The target is an NlpC/P60 domain-containing protein from Gammaproteobacteria.

Target sequence: MRLNIWPMMVLALLLVGCSGTPKMAPEVPAVAAPIDPVQSDVLFRAFSLIGTPYRYGGSSPDTGFDCSGLIHYVYREAAGMSLPRTTSGLNALQSQAPANALRPGDLVLFAMGGRRVDHAGIYVGEGRFLHAPSTGGRVRVDELQASHWQRTFKGARRVLD

Starting minibinder sequence: DEEEYESLLDRVRRILKRFKKKKGSRGVKEEVFEELRKIAKKNDADTLRRLVFKEIFDFLDKQ

Modelled complex:
């Protein structure tokens, strides 16, 4: 039985094209994803907090939020969920979300200082996320396609069904 | 349906005009987004919910 080397060479070329290491960079969908009622409630709660001061260790709108404190507050108030209070806890969540198919209410995770995830936000659709950024900042909406956020992105977690 | 849709759009835009991004009352921001949430929940169609959020995003982009 003789297998032609030509078909194997063609197949190998196709595999080489597929073996590239994809970046974990988020992508903006060409068509806006649907927003179900639970996702909607989370987003409205999050938007209502725009302008709230950042506060290290903060967990309330009255005193301010850090990044995971904002997430903890929003999901508790809007969805009755008790998400982890720390970025390491959020990173340990097992429900991965694909970076090229983010949905409103997914958590987006960043490594601002290097390897370890130390920042998080709420994906709000159309390539945007809402977060409490850092000391001196306020809760705001930023774009995932901005170079800083692209460079530091580490993954996403899907916490709404 | 068409008249109801455009009336809803006008109402959403009027509510958003009350939002002030600069330092200001958290109570007003809560009222704005609570009113928008009620509109989005009352309209069961996904298309109308997405309309509300598109108007929010368009508004925020102009700030």
């Amino acid at each position: 039985m003789r297998l032609n080397i030509w078909p194997m060479m063609v197949l190998a070329l196709l595999l080489v094209g597929c073996s590239g290491t994809p970046k974990m960079a988020p992508e903006v969908p060409a068509v806006a994803a649907p927003i179900d009622p639970v996702q909607s409630d989370v987003l409205f709660r999050a938007f209502s907090l725009i302008g709230t001061p950042y506060r290290y260790g903060g967990s309330s709108p009255d005193t301010g939020f850090d990044c995971s404190g904002l997430i903890h507050y929003v999901y508790r108030e809007a969805a009755g969920m008790s998400l982890p209070r720390t970025t390491s806890g959020l990173n340990a969540l097992q429900s991965q979300a694909p970076a090229n198919a983010l949905r409103p209410g997914d958590l987006v995770l960043f490594a601002m200082g290097g390897r370890r995830v130390d920042h998080a936000g709420i994906y709000v659709g159309e390539g945007r996320f809402l977060h409490a950024p850092s000391t001196g900042g306020r809760v705001r909406v930023d774009e995932l396609q901005a170079s800083h956020w692209q460079r530091t992105f580490k993954g996403a977690r899907r916490v709404l069904d | 349906d068409e008249e109801e849709y455009e009336s809803l759009l006008d109402r959403v835009r009027r509510i958003l005009k009350r939002f002030k991004k600069k330092k200001g009352s958290r109570g007003v921001k809560e009222e704005v987004f609570e009113e928008l949430r009620k509109i989005a929940k009352k309209n069961d169609a996904d298309t109308l919910r997405r309309l509300v959020f598109k108007e929010i995003f368009d508004f925020l982009d102009k700030q």

Every structure and every effect on binding described here comes from computation, not from experiment.

## Variant 1

In the binder's first helix, Phe19 rests on target Ile50, while Lys23 makes no lasting contact. What does F19L/K23F do?

Result: Predicted affinity is lower, and no reliable binding pose emerges. The smaller leucine may cover Ile50 less well.

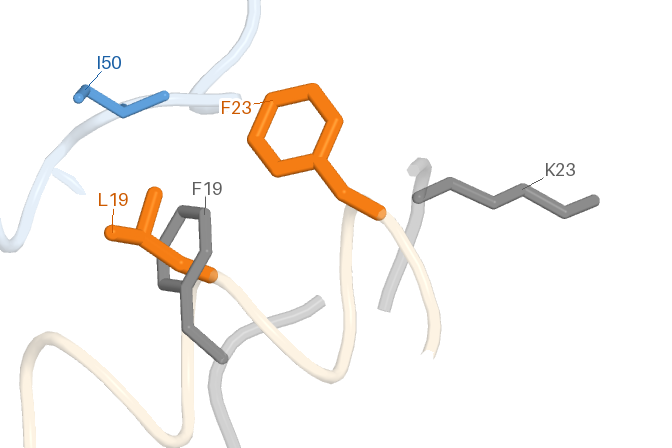
F19L/K23F near target Ile50, with old side chains gray, new ones orange and target residues blue. In every panel, a dashed line is a polar contact in that particular model; some don't hold up in repeat predictions, and the text doesn't count them.

## Variant 2

Binder Glu30 grazes target Ser48, Leu36 and Ala40 touch target Phe44, and Phe57 meets target Phe47, Val124, Glu126 and Arg128. How does E30Y/L36D/A40L/F57H fare?

Result: It is predicted to bind much more weakly, with an uncertain pose. Placing aspartate against Phe44 is one plausible cost, since burying a charge is unfavorable.

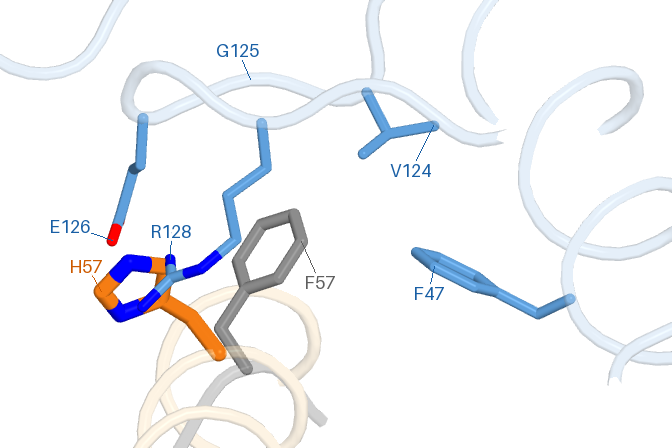
F57H, overlaid on the earlier pose, near target Phe47, Val124, Glu126 and Arg128.

## Variant 3

Binder Phe33 contacts target Phe44, Phe47 and Ser48, and Arg37 pairs with target Asp41. Arg49 and Arg50 lie against target Ile35, the former hydrogen-bonding to its backbone. What follows from F33L/R37M/R49Y/R50Q?

Result: The changes are expected to reduce affinity sharply. The pose is unreliable, perhaps because aromatic packing and polar anchors are altered together.

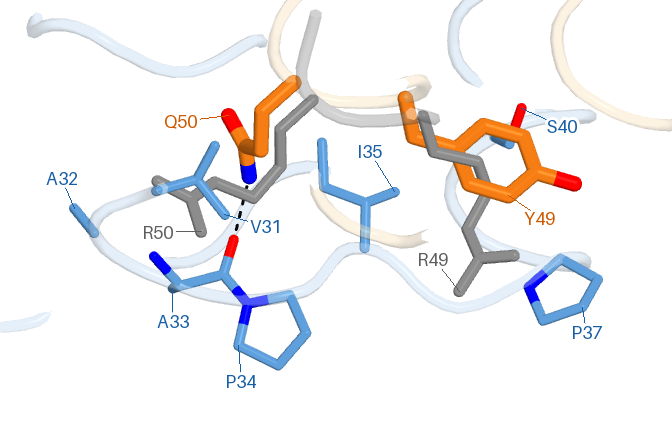
R49Y/R50Q beside target Ile35, Pro37 and Ser40.

## Variant 4

V12A/I15L/T47I/F57L alters three binder residues without steady contacts, plus Phe57, which touches target Phe47, Val124, Glu126 and Arg128. What happens?

Result: The set is predicted to boost binding and becomes the working design. Leu57 keeps those partners except Val124, suggesting that a ring is unnecessary there. Binder Phe19 leaves target Ile50 and binder Asp58 nears the like-charged target Glu126, so the contacts do not explain the gain.

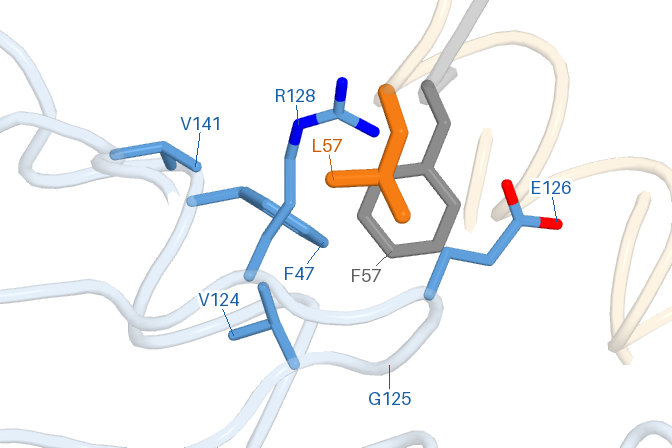
F57L among target Phe47, Val124, Glu126 and Arg128.

## Variant 5

Binder Phe53 nestles among target Ile35, Ser40, Leu43, Phe44 and Phe47. Leu36 touches target Phe44, Asp44 brushes target Pro37, and Lys54 pairs with target Glu126. What is the effect of L36M/D44G/F53M/K54L?

Result: Predicted affinity is far lower, with no dependable pose. Removing a central ring and a salt bridge may both contribute.

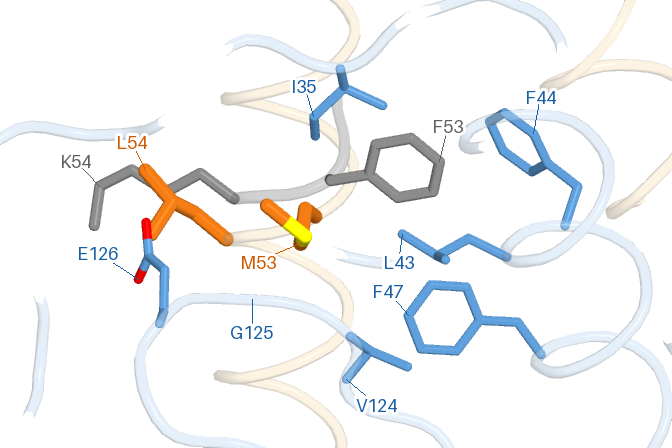
F53M/K54L, overlaid on the earlier pose, near target Leu43, Phe44, Phe47 and Glu126.

## Variant 6

Binder Arg26 pairs with target Asp62, and Arg50 touches target Ile35. Ile56 covers target Phe44 and Phe47, while Leu60 covers target Phe47 and Ile50. Where does R26Y/R50K/I56R/L60N lead?

Result: It is predicted to be very harmful, and the pose is unresolved. Arginine and asparagine probably suit this oily surface poorly.

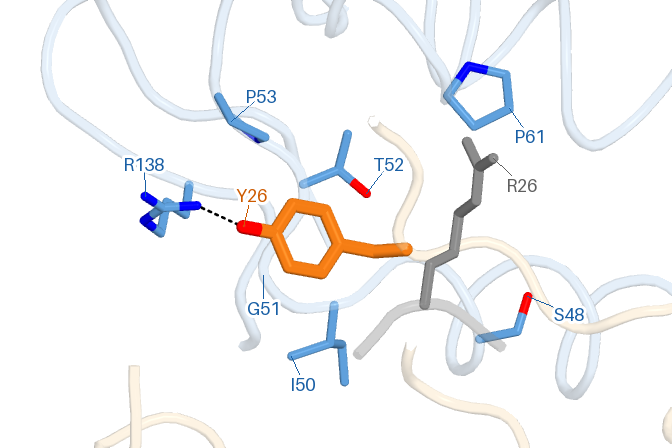
R26Y near target Ile50, Pro53 and Pro61.

## Variant 7

Binder Arg37 pairs with target Asp41, and Asp61 with target Arg128. Ala40 touches target Phe44, and Asp46 hydrogen-bonds to the backbone of target Ile35. What about R37D/A40S/D46F/D61G?

Result: This variant is predicted to diminish binding greatly. Asp37 now faces a like charge, Gly61 only grazes Arg128, and Phe46 lacks the hydrogen bond. Ser40 still touches Phe44, so the lost polar pairings are the likelier cause.

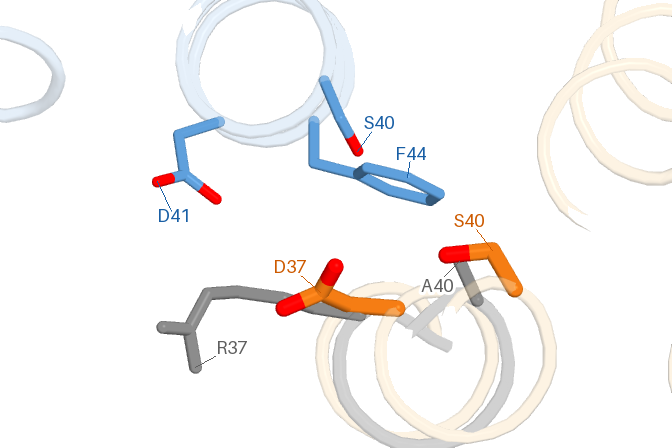
R37D/A40S beside target Ser40, Asp41 and Phe44.

## Variant 8

Binder Arg18 and Lys22, in the first helix, have no steady target partners. Does R18K/K22L matter?

Result: The pair is expected to reduce affinity, for reasons the contacts do not reveal. Neither new side chain engages the target.

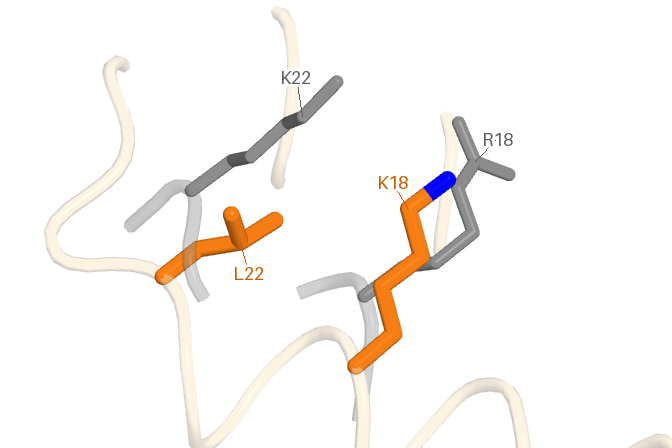
R18K/K22L, with no target residue close enough to draw.

## Variant 9

Binder Lys23 and Lys38 make no steady contacts. Asp46 touches target Pro34 and bonds to the backbone of target Ile35, while Ile56 covers target Phe44 and Phe47. How does K23F/K38E/D46A/I56V compare?

Result: Predicted affinity is higher, making this the working design. Ala46 bonds to Ile35 through its own backbone, Val56 keeps only Phe47, and Phe23 grazes target Ile50.

The pose shifts: binder Leu8 and Arg11 reach target Phe44, and Arg11 pairs with target Asp41, while binder Arg26 releases target Asp62. Recruiting the first helix may outweigh the lost contacts.

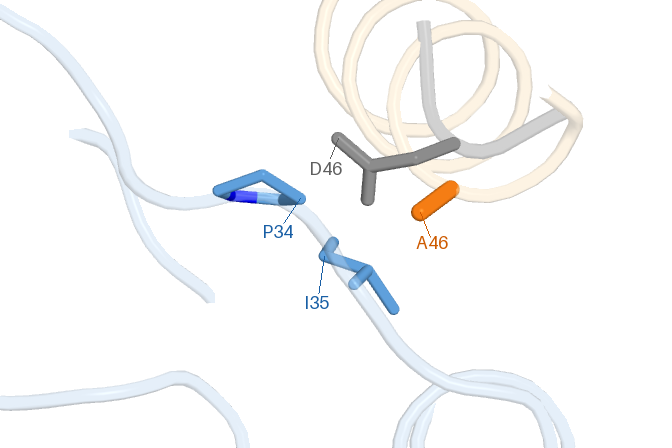
D46A beside target Pro34 and Ile35.

## Variant 10

Binder Arg26, in a loop, now lacks a partner, and Val52, in the third helix, only brushes target Phe44. What comes of R26E/V52I?

Result: The variant is predicted to bind much more tightly and is carried forward. Ile52 sits against Phe44, its extra carbon plausibly filling a gap, although binder Leu8 leaves that ring. Glu26 makes no steady contact, but its contribution cannot be excluded.

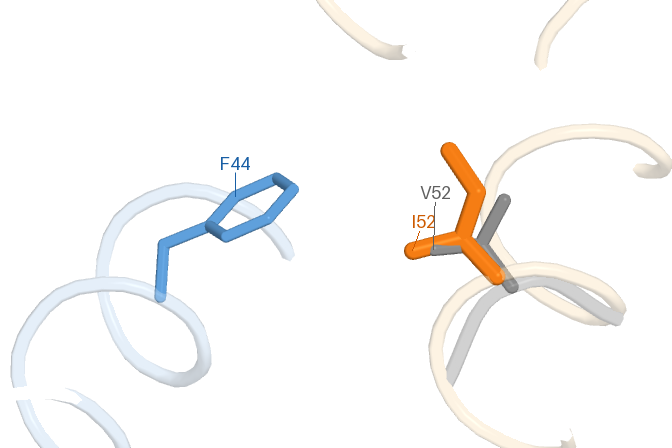
V52I beside target Phe44.

## Variant 11

In the working design, Phe19 lies on target Phe47 and Ile50, and Arg50 on target Ala32. What does F19R/R50D bring?

Result: A steep fall in affinity is predicted, with no trustworthy pose. A charge at position 19 likely suits its nonpolar neighbors poorly.

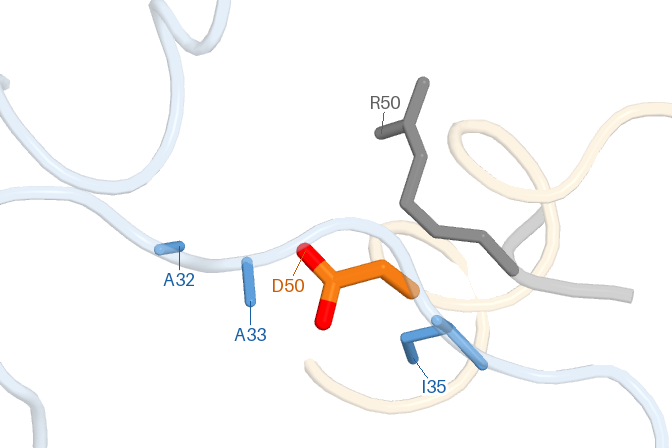
R50D near target Ala32, Ala33 and Ile35.

## Variant 12

Binder Leu15 now contacts target Phe44, Phe47 and Ser48, while Leu60 contacts target Phe47 and Ile50. How does L15M/L60A perform?

Result: It is predicted to diminish binding severely, leaving the pose uncertain. Alanine may be too short to cover Phe47, and flexible methionine may fit less snugly.

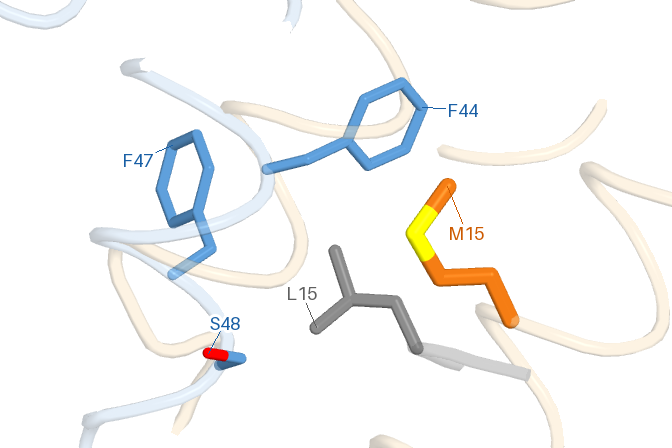
L15M, overlaid on the earlier pose, near target Phe44, Phe47 and Ser48.

## Variant 13

Binder Phe19, Phe53 and Val56 all touch target Phe47, and Asp61 pairs with target Arg128. What happens with F19K/F53I/V56I/D61N?

Result: Predicted affinity is much lower. In a shifted pose, Lys19 has no steady partner, Ile53 loses target Ser40 and Phe47, and Asn61 touches Arg128 without a salt bridge. Ile56 adds target Phe44, but binder Arg11 and Leu15 leave it, suggesting that the first helix loses its grip.

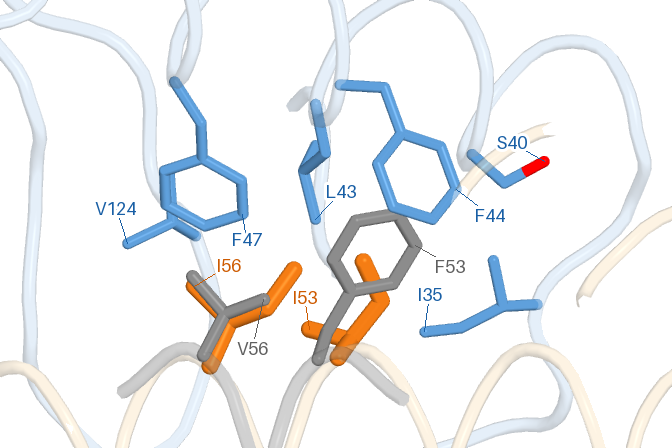
F53I/V56I among target Ile35, Leu43, Phe44 and Phe47.

## Variant 14

Binder Arg18 and Arg49 hydrogen-bond to the backbone at target Ser48 and Ile35, respectively. Ile52 touches target Phe44, and Phe53 spans target Ile35, Ser40, Leu43, Phe44 and Phe47. What does R18Q/R49M/I52L/F53M do?

Result: It is expected to reduce affinity greatly. The pose moves, though Gln18 and Leu52 keep their partners. Met49 cannot make the arginine's hydrogen bond, and Met53 leaves both rings for target Leu43, Pro104 and Val124. Those two losses are the likeliest explanation.

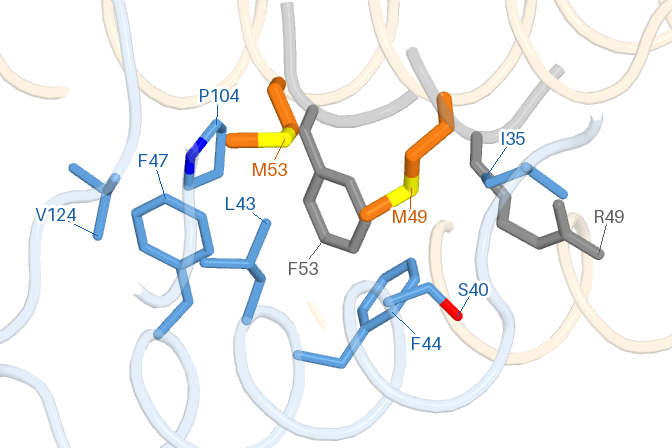
R49M/F53M near target Ile35, Leu43, Phe44, Pro104 and Val124.

## Variant 15

Binder Phe53 reaches from target Ile35 to Phe44 and Phe47, and Val56 also rests on Phe47. What is the outcome of F53L/V56T?

Result: This variant is predicted to bind more weakly. Leu53 retains target Ile35, Leu43 and Phe47 but loses Ser40 and Phe44, while Thr56 stays on Phe47. A smaller, more polar pair probably covers the patch less well, even though binder Arg50 gains a hydrogen bond to the backbone of target Ala33.

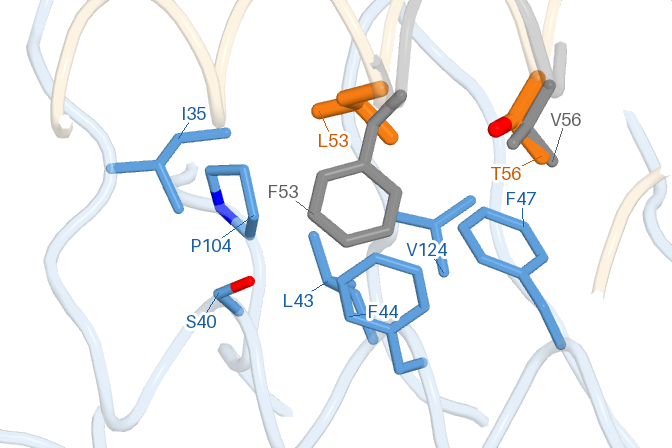
F53L/V56T among target Ile35, Leu43, Phe44 and Phe47.

## Variant 16

Binder Arg11 pairs with target Asp41 and leans on target Phe44, while Phe19, Val56 and Leu60 surround target Phe47. How does R11K/F19H/V56M/L60V fare?

Result: The combination is predicted to be highly harmful, and no clear pose forms. Lysine preserves the charge, so reshaped packing around Phe47 may be responsible.

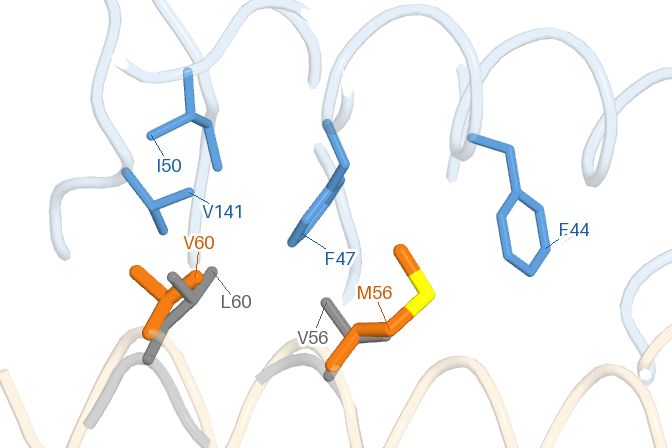
V56M/L60V near target Phe44, Phe47 and Ile50.

## Variant 17

Binder Arg11 and Ile52 both contact target Phe44, and Arg11 also pairs with target Asp41. What follows from R11I/I52V?

Result: Predicted affinity drops steeply, and the pose is doubtful. Isoleucine cannot form the salt bridge, and valine at position 52 previously made only glancing contact, so both may contribute.

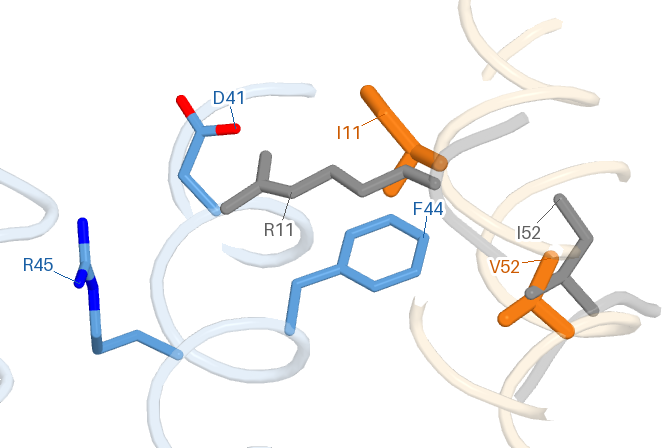
R11I/I52V, overlaid on the earlier pose, near target Asp41, Phe44 and Arg45.

## Variant 18

Binder Leu15 and Val56 touch target Phe47, Phe23 grazes target Ile50, and Arg50 rests on target Ala32. What about L15V/F23M/R50M/V56A?

Result: Much weaker binding is predicted, without a convincing pose. Shortening two side chains beside Phe47 could leave gaps.

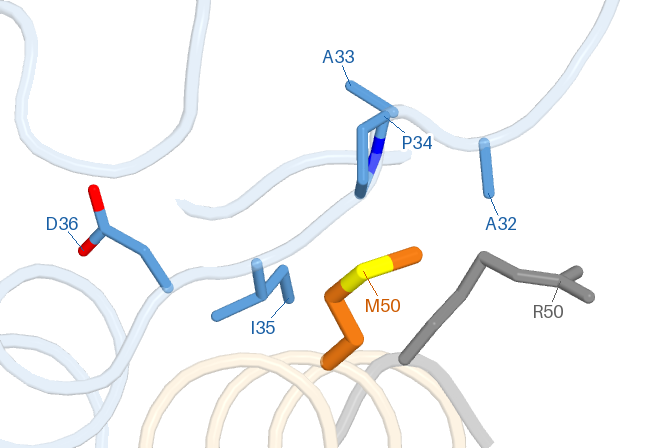
R50M, overlaid on the earlier pose, near target Ala32, Pro34 and Ile35.

## Variant 19

Binder Ala12 brushes target Phe44, Arg49 bonds to the backbone of target Ile35, and Val56 and Leu57 lie on target Phe47. Where does A12L/R49Y/V56F/L57N lead?

Result: It is predicted to diminish binding strongly, and the pose is unreliable. Larger residues at 12 and 56 may crowd the target's rings, while tyrosine may not reproduce the arginine's bond.

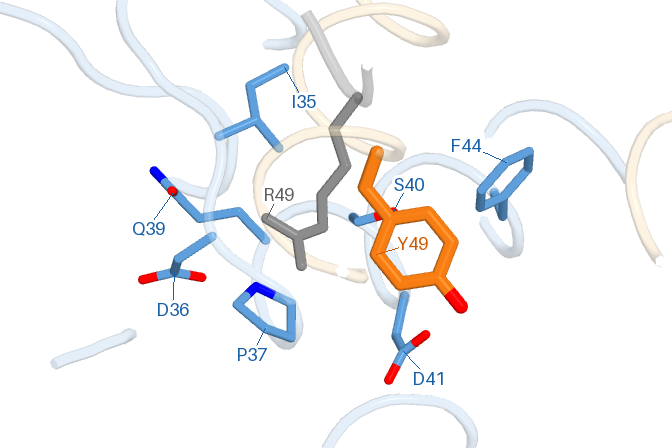
R49Y, overlaid on the earlier pose, near target Ile35, Asp36, Pro37 and Ser40.

## What the predictions favor

The best design is variant 10, which also carries the changes of variants 4 and 9. It has a confidently modelled interface and far higher predicted affinity than the start.

Final sequence: DEEEYESLLDRARRLLKRFKKKFGSEGVKEEVFEELREIAKKNDAAILRRLIFKEVLDFLDKQ

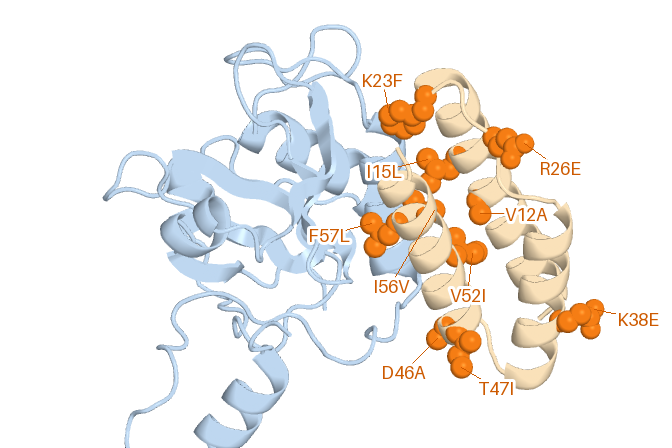
The final complex, with the target pale blue, the binder pale orange and side chains that differ from the start as orange spheres.

The predictions favor close nonpolar packing around target Phe44, Phe47 and Ile50. The binder supplies it with aromatic Phe19 and Phe53 and aliphatic Leu15, Ile52, Val56, Leu57 and Leu60. At the rim, the favored design pairs Arg11 with target Asp41 and Asp61 with target Arg128, while Arg18 and Arg49 hydrogen-bond to the target's backbone.

They argue against putting charged or polar groups on the oily patch, replacing either central phenylalanine, shortening Leu15 or Leu60, and removing the rim's polar anchors. Size seems to need matching to each site, since the best design grows at position 52 but shrinks at 56 and 57. Because every variant combines changes, these single-position preferences remain inferences.